# Shaping a helical minibinder against a nucleotidyl transferase domain

Our target was a polymerase nucleotidyl transferase domain-containing protein from Candidatus Collierbacteria, possibly just one domain of it. Its site spanned helices, strands and loops, mixing exposed hydrophobic side chains with acidic and basic ones.

Target sequence: MVKKTIKPNILKLVKQYGQLVKHKWPVDQVILFGSQAKGTTHEWSDIDICIVSPQFGKDFFDEKSQLRRLTDKISSKIEPTPMNPIALQSKYNTLSTEIRKYGIEVKI

The starting minibinder, 69 residues long, met that site with two helices: QFLEEFRSLEEVRRRERLFDRFIEFIYRRFEEAGILNGEAFQFLRRIEKRFRRFFRRRRAILRRRERRQ

Backbone model:
């Protein structure tokens, strides 16, 4: 089976970011998605990272903002998305559907 | 949108802070309306990402100019 390969420098950044996040929240999954997962990157491409935690889902913008404040320590290209595990499985959530279809889980 | 005339890192960062307040307002309206899981939310995400890329690119350009001086 041919697996999608994450660029080594991207994988390193995702792992570093995921480890940093785990200091503040319980993290069920870290999922790379968007152009990096699809292999359609260009010079200014974001690094879309979904952080799955049972503690997310209460105040999306606050959670996203807290996650964004952590990106400065790793890379400003990182665009984090907080996700509740239940929301990740919802067929009515269009972002979750994209993540399930194209996302690449990164072990932290 | 009048974001194309940015001449210094400080000016870009100030505009980013204004954008942060604006985008927070919009996201909170979407959350209160219960539409964070649909196509309108995805559209908002795409707009936010375009602005974030713009600010990131502009900062990179300006940092290079400052190093040459």
């Amino acid at each position: 089976m041919v697996k999608k390969t994450i660029k080594p420098n991207i994988l390193k950044l995702v792992k570093q970011y995921g480890q940093l996040v785990k200091h503040k929240w319980p993290v069920d999954q870290v999922i790379l998605f968007g152009s990096q997962a699809k292999g359609t990157t260009h010079e200014w491409s974001d690094i879309d990272i979904c952080i799955v935690s049972p503690q997310f889902g209460k105040d999306f913008f606050d959670e996203k903002s807290q996650l964004r404040r952590l990106t400065d320590k790793i890379s400003s290209k990182i665009e984090p998305t907080p996700m509740n595990p239940i929301a990740l499985q919802s067929k009515y959530n269009t972002l979750s559907t994209e993540i399930r279809k194209y996302g690449i889980e990164v072990k932290i | 949108q009048f974001l194309e005339e940015f001449r210094s890192l400080e000016e870009v960062r100030r505009r980013e802070r204004l954008f942060d307040r604006f985008i927070e307002f919009i996201y909170r309206r979407f959350e209160e309306a219960g539409i964070l899981n649909g196509e309108a939310f995805q559209f908002l995400r795409r707009i936010e990402k375009r602005f974030r890329r713009f600010f990131r690119r502009r900062r990179a350009i300006l940092r290079r100019r400052e190093r040459r001086q």

Every structure and every change in binding came from computation, not experiment. Each trial made substitutions in the best design so far, the template, and was compared with it.

## The rim and the charged face

We began with Arg28Glu and Ala60Leu. Binder Arg28 had formed a salt bridge with target Asp59, and binder Ala60 had rested against target Trp44. For this variant, binding probably deteriorated. Leucine still reached the tryptophan, but glutamate found no steady partner, so the missing salt bridge was a plausible cause.

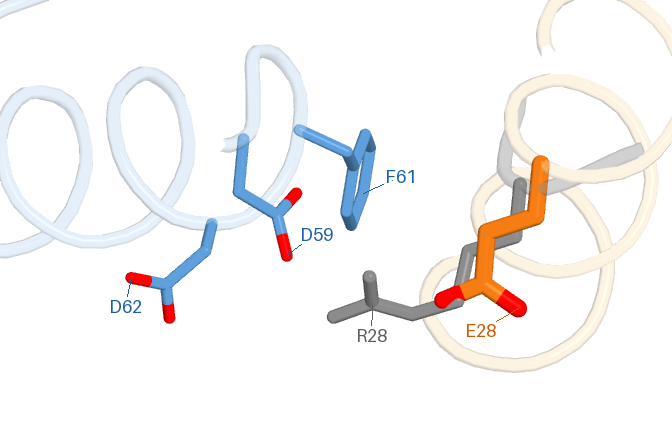
Arg28Glu near target Asp59, Phe61 and Asp62, with the old side chain gray, the new one orange and target residues blue. These views use one predicted model apiece and draw its polar contacts as dashes; the text follows the consensus of the predictions, so the two can differ.

Trial 2 combined Glu48Ala and Arg52Lys. Binder Glu48 had paired with target Lys64 and Arg68, while Arg52 lay against that same arginine despite their like charges. The binder was expected to bind far less tightly. No reliable bound structure emerged, although removing an acid beside two basic residues may have contributed.

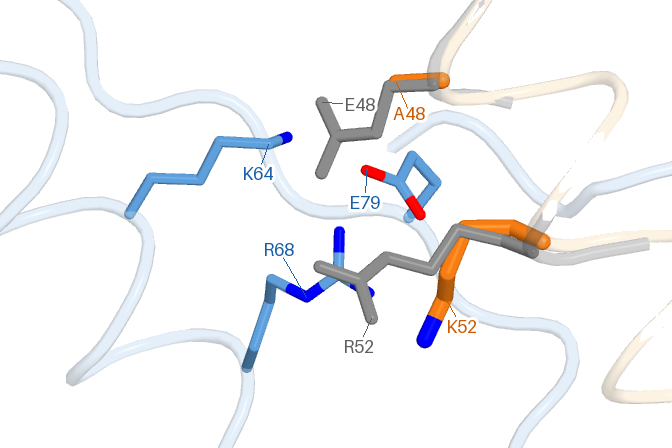
Arg52Lys and Glu48Ala with target Lys64, Arg68 and Glu79.

Next came Arg21Glu, at a first-helix position with no lasting target contact. The predicted outcome was essentially no change, and the template stayed. Glutamate made no steady contact either, which likely explained why the charge reversal mattered so little.

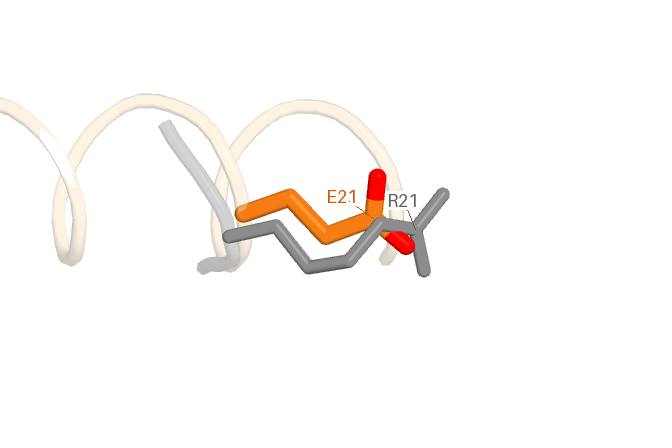
Arg21Glu, with no target residue near enough to draw.

## Along the second helix

Trial 4 brought Phe41Gln and Arg53Ala. Binder Phe41 had packed against target Phe60, and Arg53 had formed a salt bridge with target Asp46. There was reason to expect much weaker binding. Neither replacement held a contact, and binder residues 37 and 38 lost their hydrogen bonds to target Thr94. Either substitution could have been responsible.

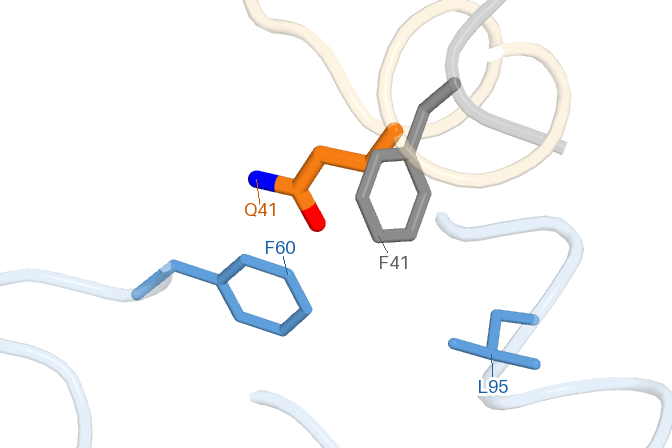
Phe41Gln beside target Phe60 and Leu95.

Then came Gly38Asp and Glu48Asp. Binder Gly38 had hydrogen-bonded to target Thr94 through its backbone, and Glu48 had bridged to target Lys64 and Arg68. Compared with the template, the pair produced tighter modelled binding and was carried forward. Binder Asp38 packed against Thr94 and hydrogen-bonded to both its backbone and side chain, while the shorter acid at 48 kept the Arg68 bridge. The closer hold on the threonine may have helped, though neither change was tested alone.

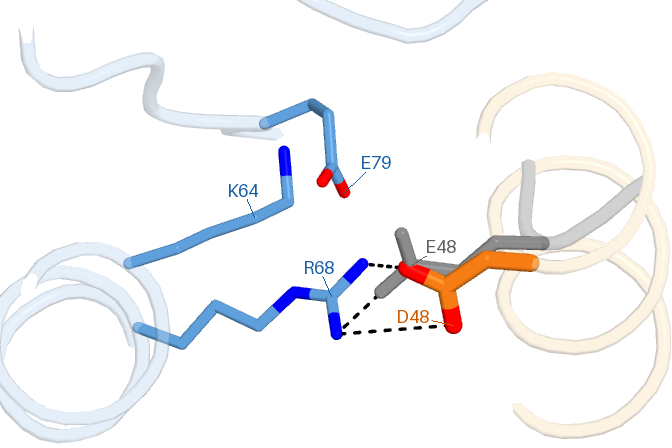
Glu48Asp among target Lys64, Arg68 and Glu79.

## Where both helices met the target

Trial 6 introduced Glu24Lys and Gln42Met. Binder Glu24 had leaned on target Phe61, and Gln42 on target Thr94. Together they produced a predicted gain in binding, and this became the template. Lys24 added a salt bridge to target Asp62, despite lying near target Arg69, and Met42 covered target Leu95 as well as Thr94. Better charge pairing and added nonpolar packing were both plausible contributors.

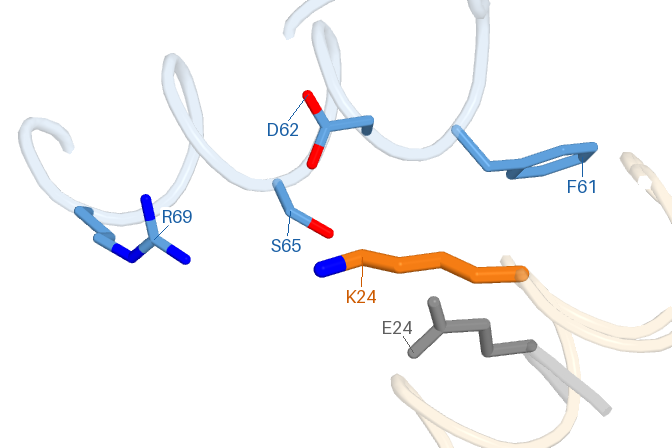
Glu24Lys with target Phe61, Asp62, Ser65 and Arg69.

Phe41Asn and Arg45Lys followed. Binder Phe41 now touched target Phe60 and Leu95, while Arg45 lay on Leu95, close to the like-charged target Lys64. For this variant, binding probably deteriorated sharply. The complex could not be modelled with confidence, but a small polar asparagine seemed a poor substitute for a ring between hydrophobic neighbours.

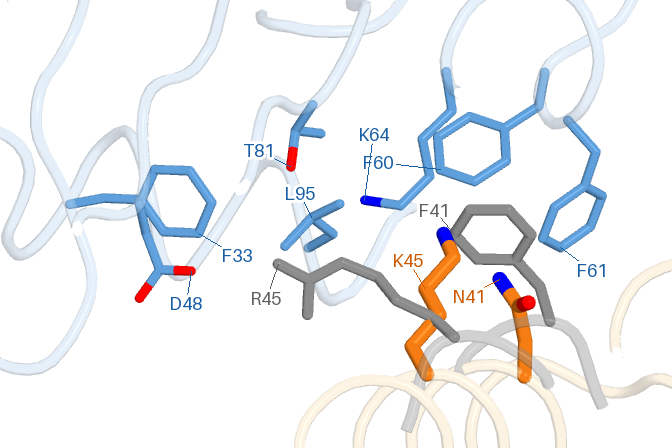
Arg45Lys and Phe41Asn, with target residues including Phe60, Lys64 and Leu95.

## The Trp44 loop and the Phe60 patch

Trial 8 tested Arg56His alone. Binder Arg56 had bridged to target Asp46, hydrogen-bonded to the backbone of target Trp44, and packed against target Ser76 and Lys77. With histidine, the binder was expected to bind less tightly. Of those contacts only Ser76 remained, suggesting that arginine's reach and charge were needed to span the two loops.

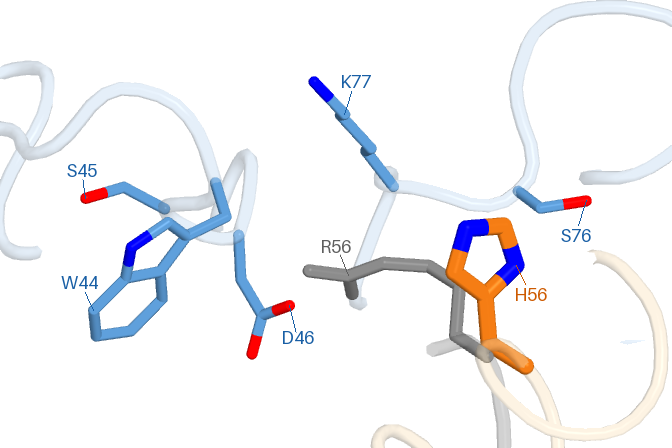
Arg56His near target Trp44, Asp46, Ser76 and Lys77.

Trial 9 paired Phe41Lys with Arg57Met, replacing the binder's ring on target Phe60 and Leu95 and an arginine lying on target Trp44. The predicted outcome was a loss. Methionine kept the tryptophan contact, whereas lysine engaged nothing steadily, making position 41 the likelier cause. New contacts from binder Arg45 evidently did not compensate.

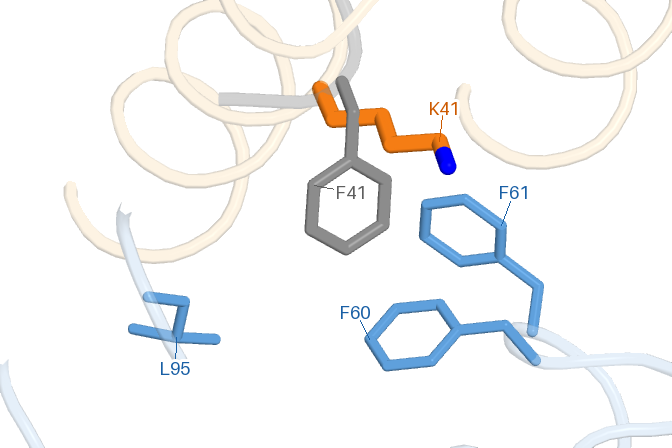
Phe41Lys with target Phe60, Phe61 and Leu95.

Next were Phe41Val and Arg56Val, changing both that ring and the binder arginine paired with target Asp46. There was reason to expect far weaker binding. Val41 only grazed target Phe61, and Val56 kept only target Ser76. Valine was apparently too short for either job, hydrophobic though it was.

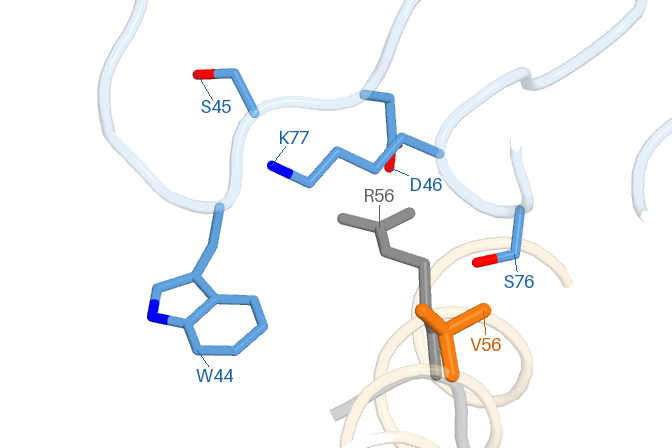
Arg56Val near target Trp44, Asp46, Ser76 and Lys77.

## Around Thr94, Leu95 and Arg68

Trial 11 combined Asp38Tyr and Arg52Phe. Binder Asp38 had hydrogen-bonded to target Thr94. In this template, Arg52 lay on target Arg68, bridged to Glu79, and hydrogen-bonded to Thr71 and the backbone of Ser76 and Ile78. The pair produced much looser modelled binding. The rings still packed against Thr94 and Arg68, respectively, but those polar bonds vanished, and bulk presumably could not replace them.

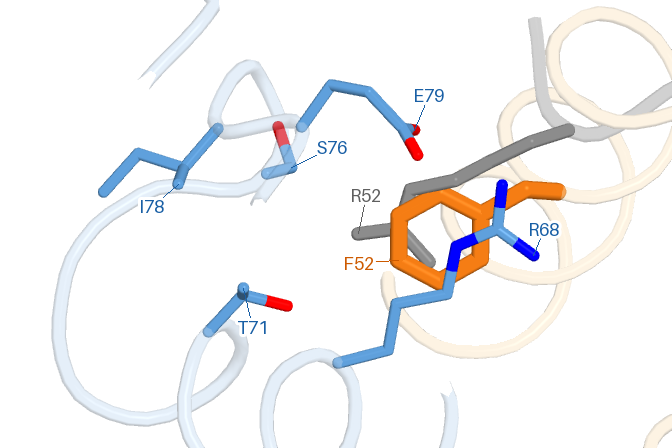
Arg52Phe among target Arg68, Thr71, Ser76, Ile78 and Glu79.

Then came Arg45Tyr alone, replacing the binder arginine that lay on target Leu95 near Lys64. It produced a predicted gain in binding and joined the template. Tyrosine packed against both target Phe60 and Leu95. It likely helped by extending the hydrophobic cluster while removing a positive charge from beside the lysine.

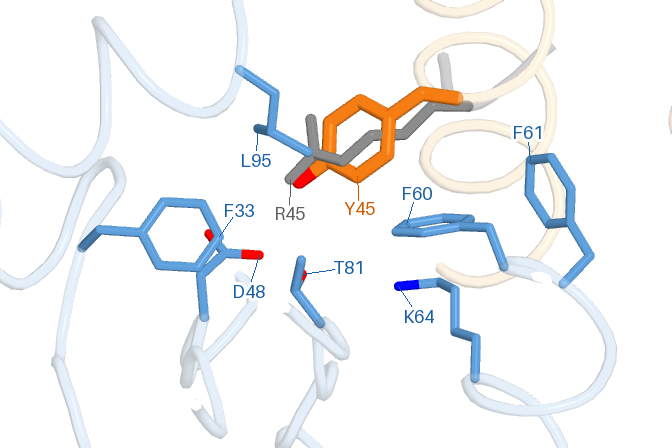
Arg45Tyr, with target residues including Phe60, Lys64 and Leu95.

## The two target phenylalanines

Trial 13 made Phe41Lys and Leu44Ser. Binder Phe41 had covered target Phe60 and Leu95, and binder Leu44 had touched target Phe61. Binding probably deteriorated greatly. Neither new side chain kept a steady contact, consistent with a patch that needed nonpolar cover.

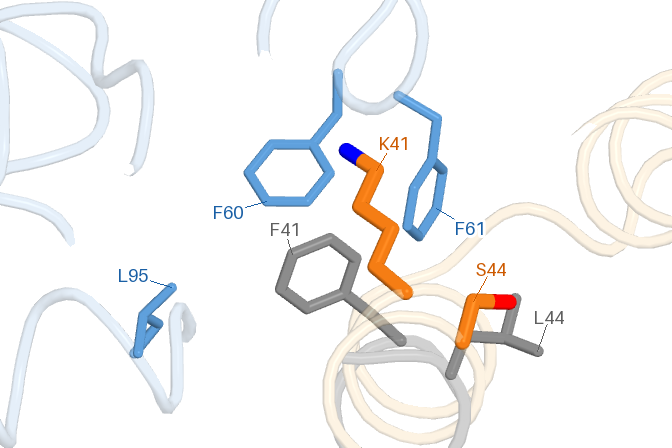
Phe41Lys and Leu44Ser with target Phe60, Phe61 and Leu95.

Ile23Val and Tyr45Phe came next. Binder Ile23 had packed on target Phe61, and Tyr45 on target Phe60 and Leu95. The binder was expected to bind about as tightly, so the template was kept. Both replacements preserved those contacts, suggesting that the ring at 45 mattered more than its hydroxyl.

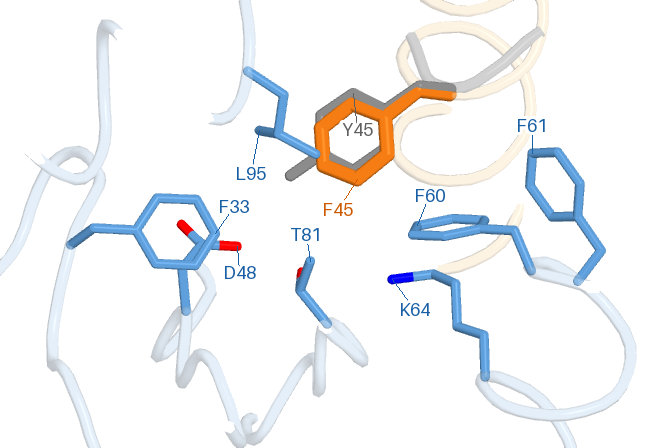
Tyr45Phe, with target residues including Phe60 and Leu95.

Trial 15 joined Tyr27Leu with Arg56Tyr. Binder Tyr27 had spanned target Asp59, Phe60 and Phe61, while Arg56 linked the target's Asp46 and Ser76 loops. The predicted outcome was a large loss. Leucine reached only Phe61, and the new tyrosine only Ser76. Each gave up contacts, so both may have contributed.

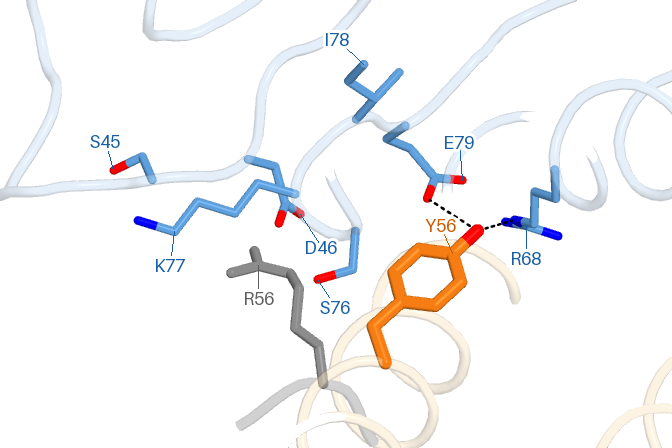
Arg56Tyr near target Asp46, Ser76 and Lys77.

## Beside Asp62

Trial 16 introduced Lys24Leu and Ala60Gln. Binder Lys24 had packed on target Phe61, bridged to Asp62 and hydrogen-bonded to Ser65, while binder Ala60 touched target Trp44. There was reason to expect weaker binding. Glutamine still met the tryptophan, and leucine kept the packing but lost both polar bonds, which seemed the likelier cost.

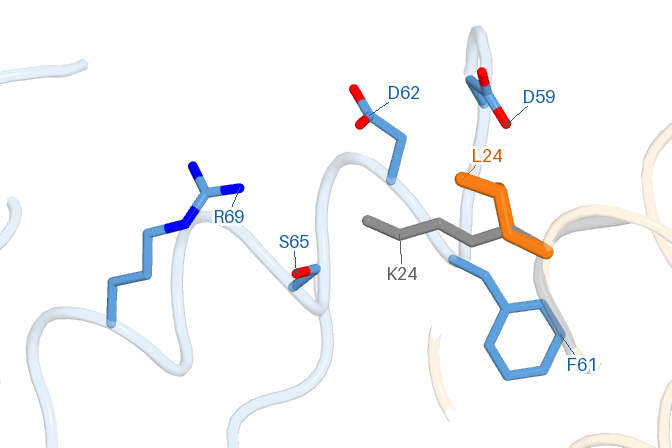
Lys24Leu, with target residues including Phe61, Asp62 and Ser65.

Trial 17 combined Lys24Glu and Asp38Gln, changing the binder's partners for target Asp62 and Thr94. The pair produced far looser modelled binding. Glu24 put a negative charge beside Asp62, and Gln38 kept the hydrogen bond to the threonine's backbone but not its side chain. Repulsion and a poorer fit may both have counted.

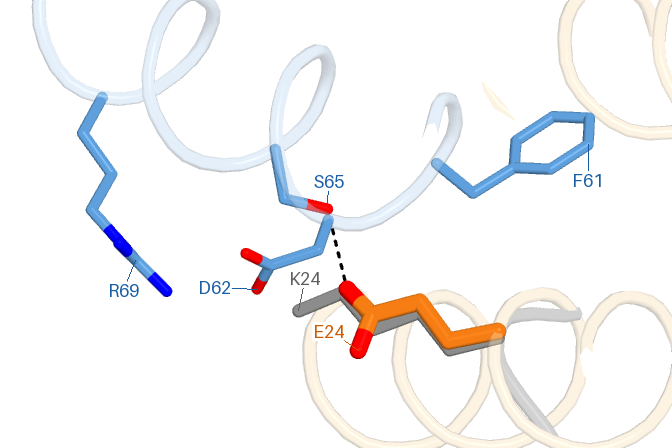
Lys24Glu with target Phe61, Asp62, Ser65 and Arg69.

## What the target asked of a binder

The best design came from trial 12 and carried Glu24Lys, Gly38Asp, Gln42Met, Arg45Tyr and Glu48Asp. Its interface was modelled with confidence, and it was predicted to bind far better than the start.

Final sequence: QFLEEFRSLEEVRRRERLFDRFIKFIYRRFEEAGILNDEAFMFLYRIDKRFRRFFRRRRAILRRRERRQ

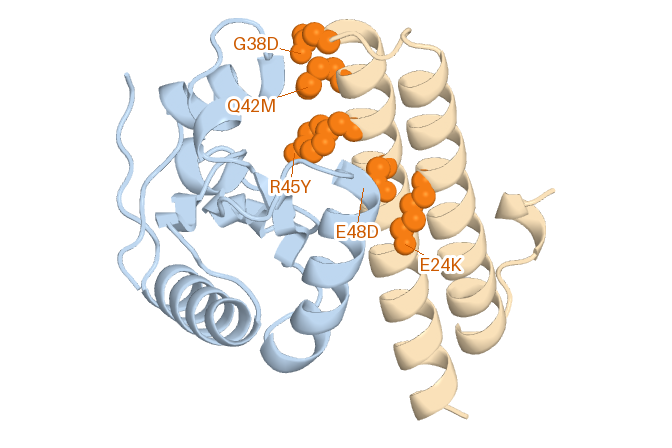
The whole final complex, with the target pale blue, the binder pale orange and side chains that differ from the start as orange spheres.

The predictions favored a hydrophobic centre over target Phe60, Phe61 and Leu95. On the binder, that meant phenylalanine at 41 and tyrosine or phenylalanine at 45, supported by Tyr27, Met42, Leu44 and isoleucine or valine at 23. Every variant replacing Phe41 fared worse, although each carried a second substitution.

Around that centre, they favored well-matched polar partners: binder Lys24 for target Asp62, Arg28 for Asp59, Asp38 for Thr94, an acid at 48 for Arg68, and Arg56 for Asp46 and the Trp44 backbone. Binder Arg52 and Arg53 also seemed worth keeping, though like most of these they changed only in pairs.

The predictions argued against small or polar side chains at binder position 41, acids facing target Asp59 or Asp62, and trading the binder's bonded arginines for rings or short side chains.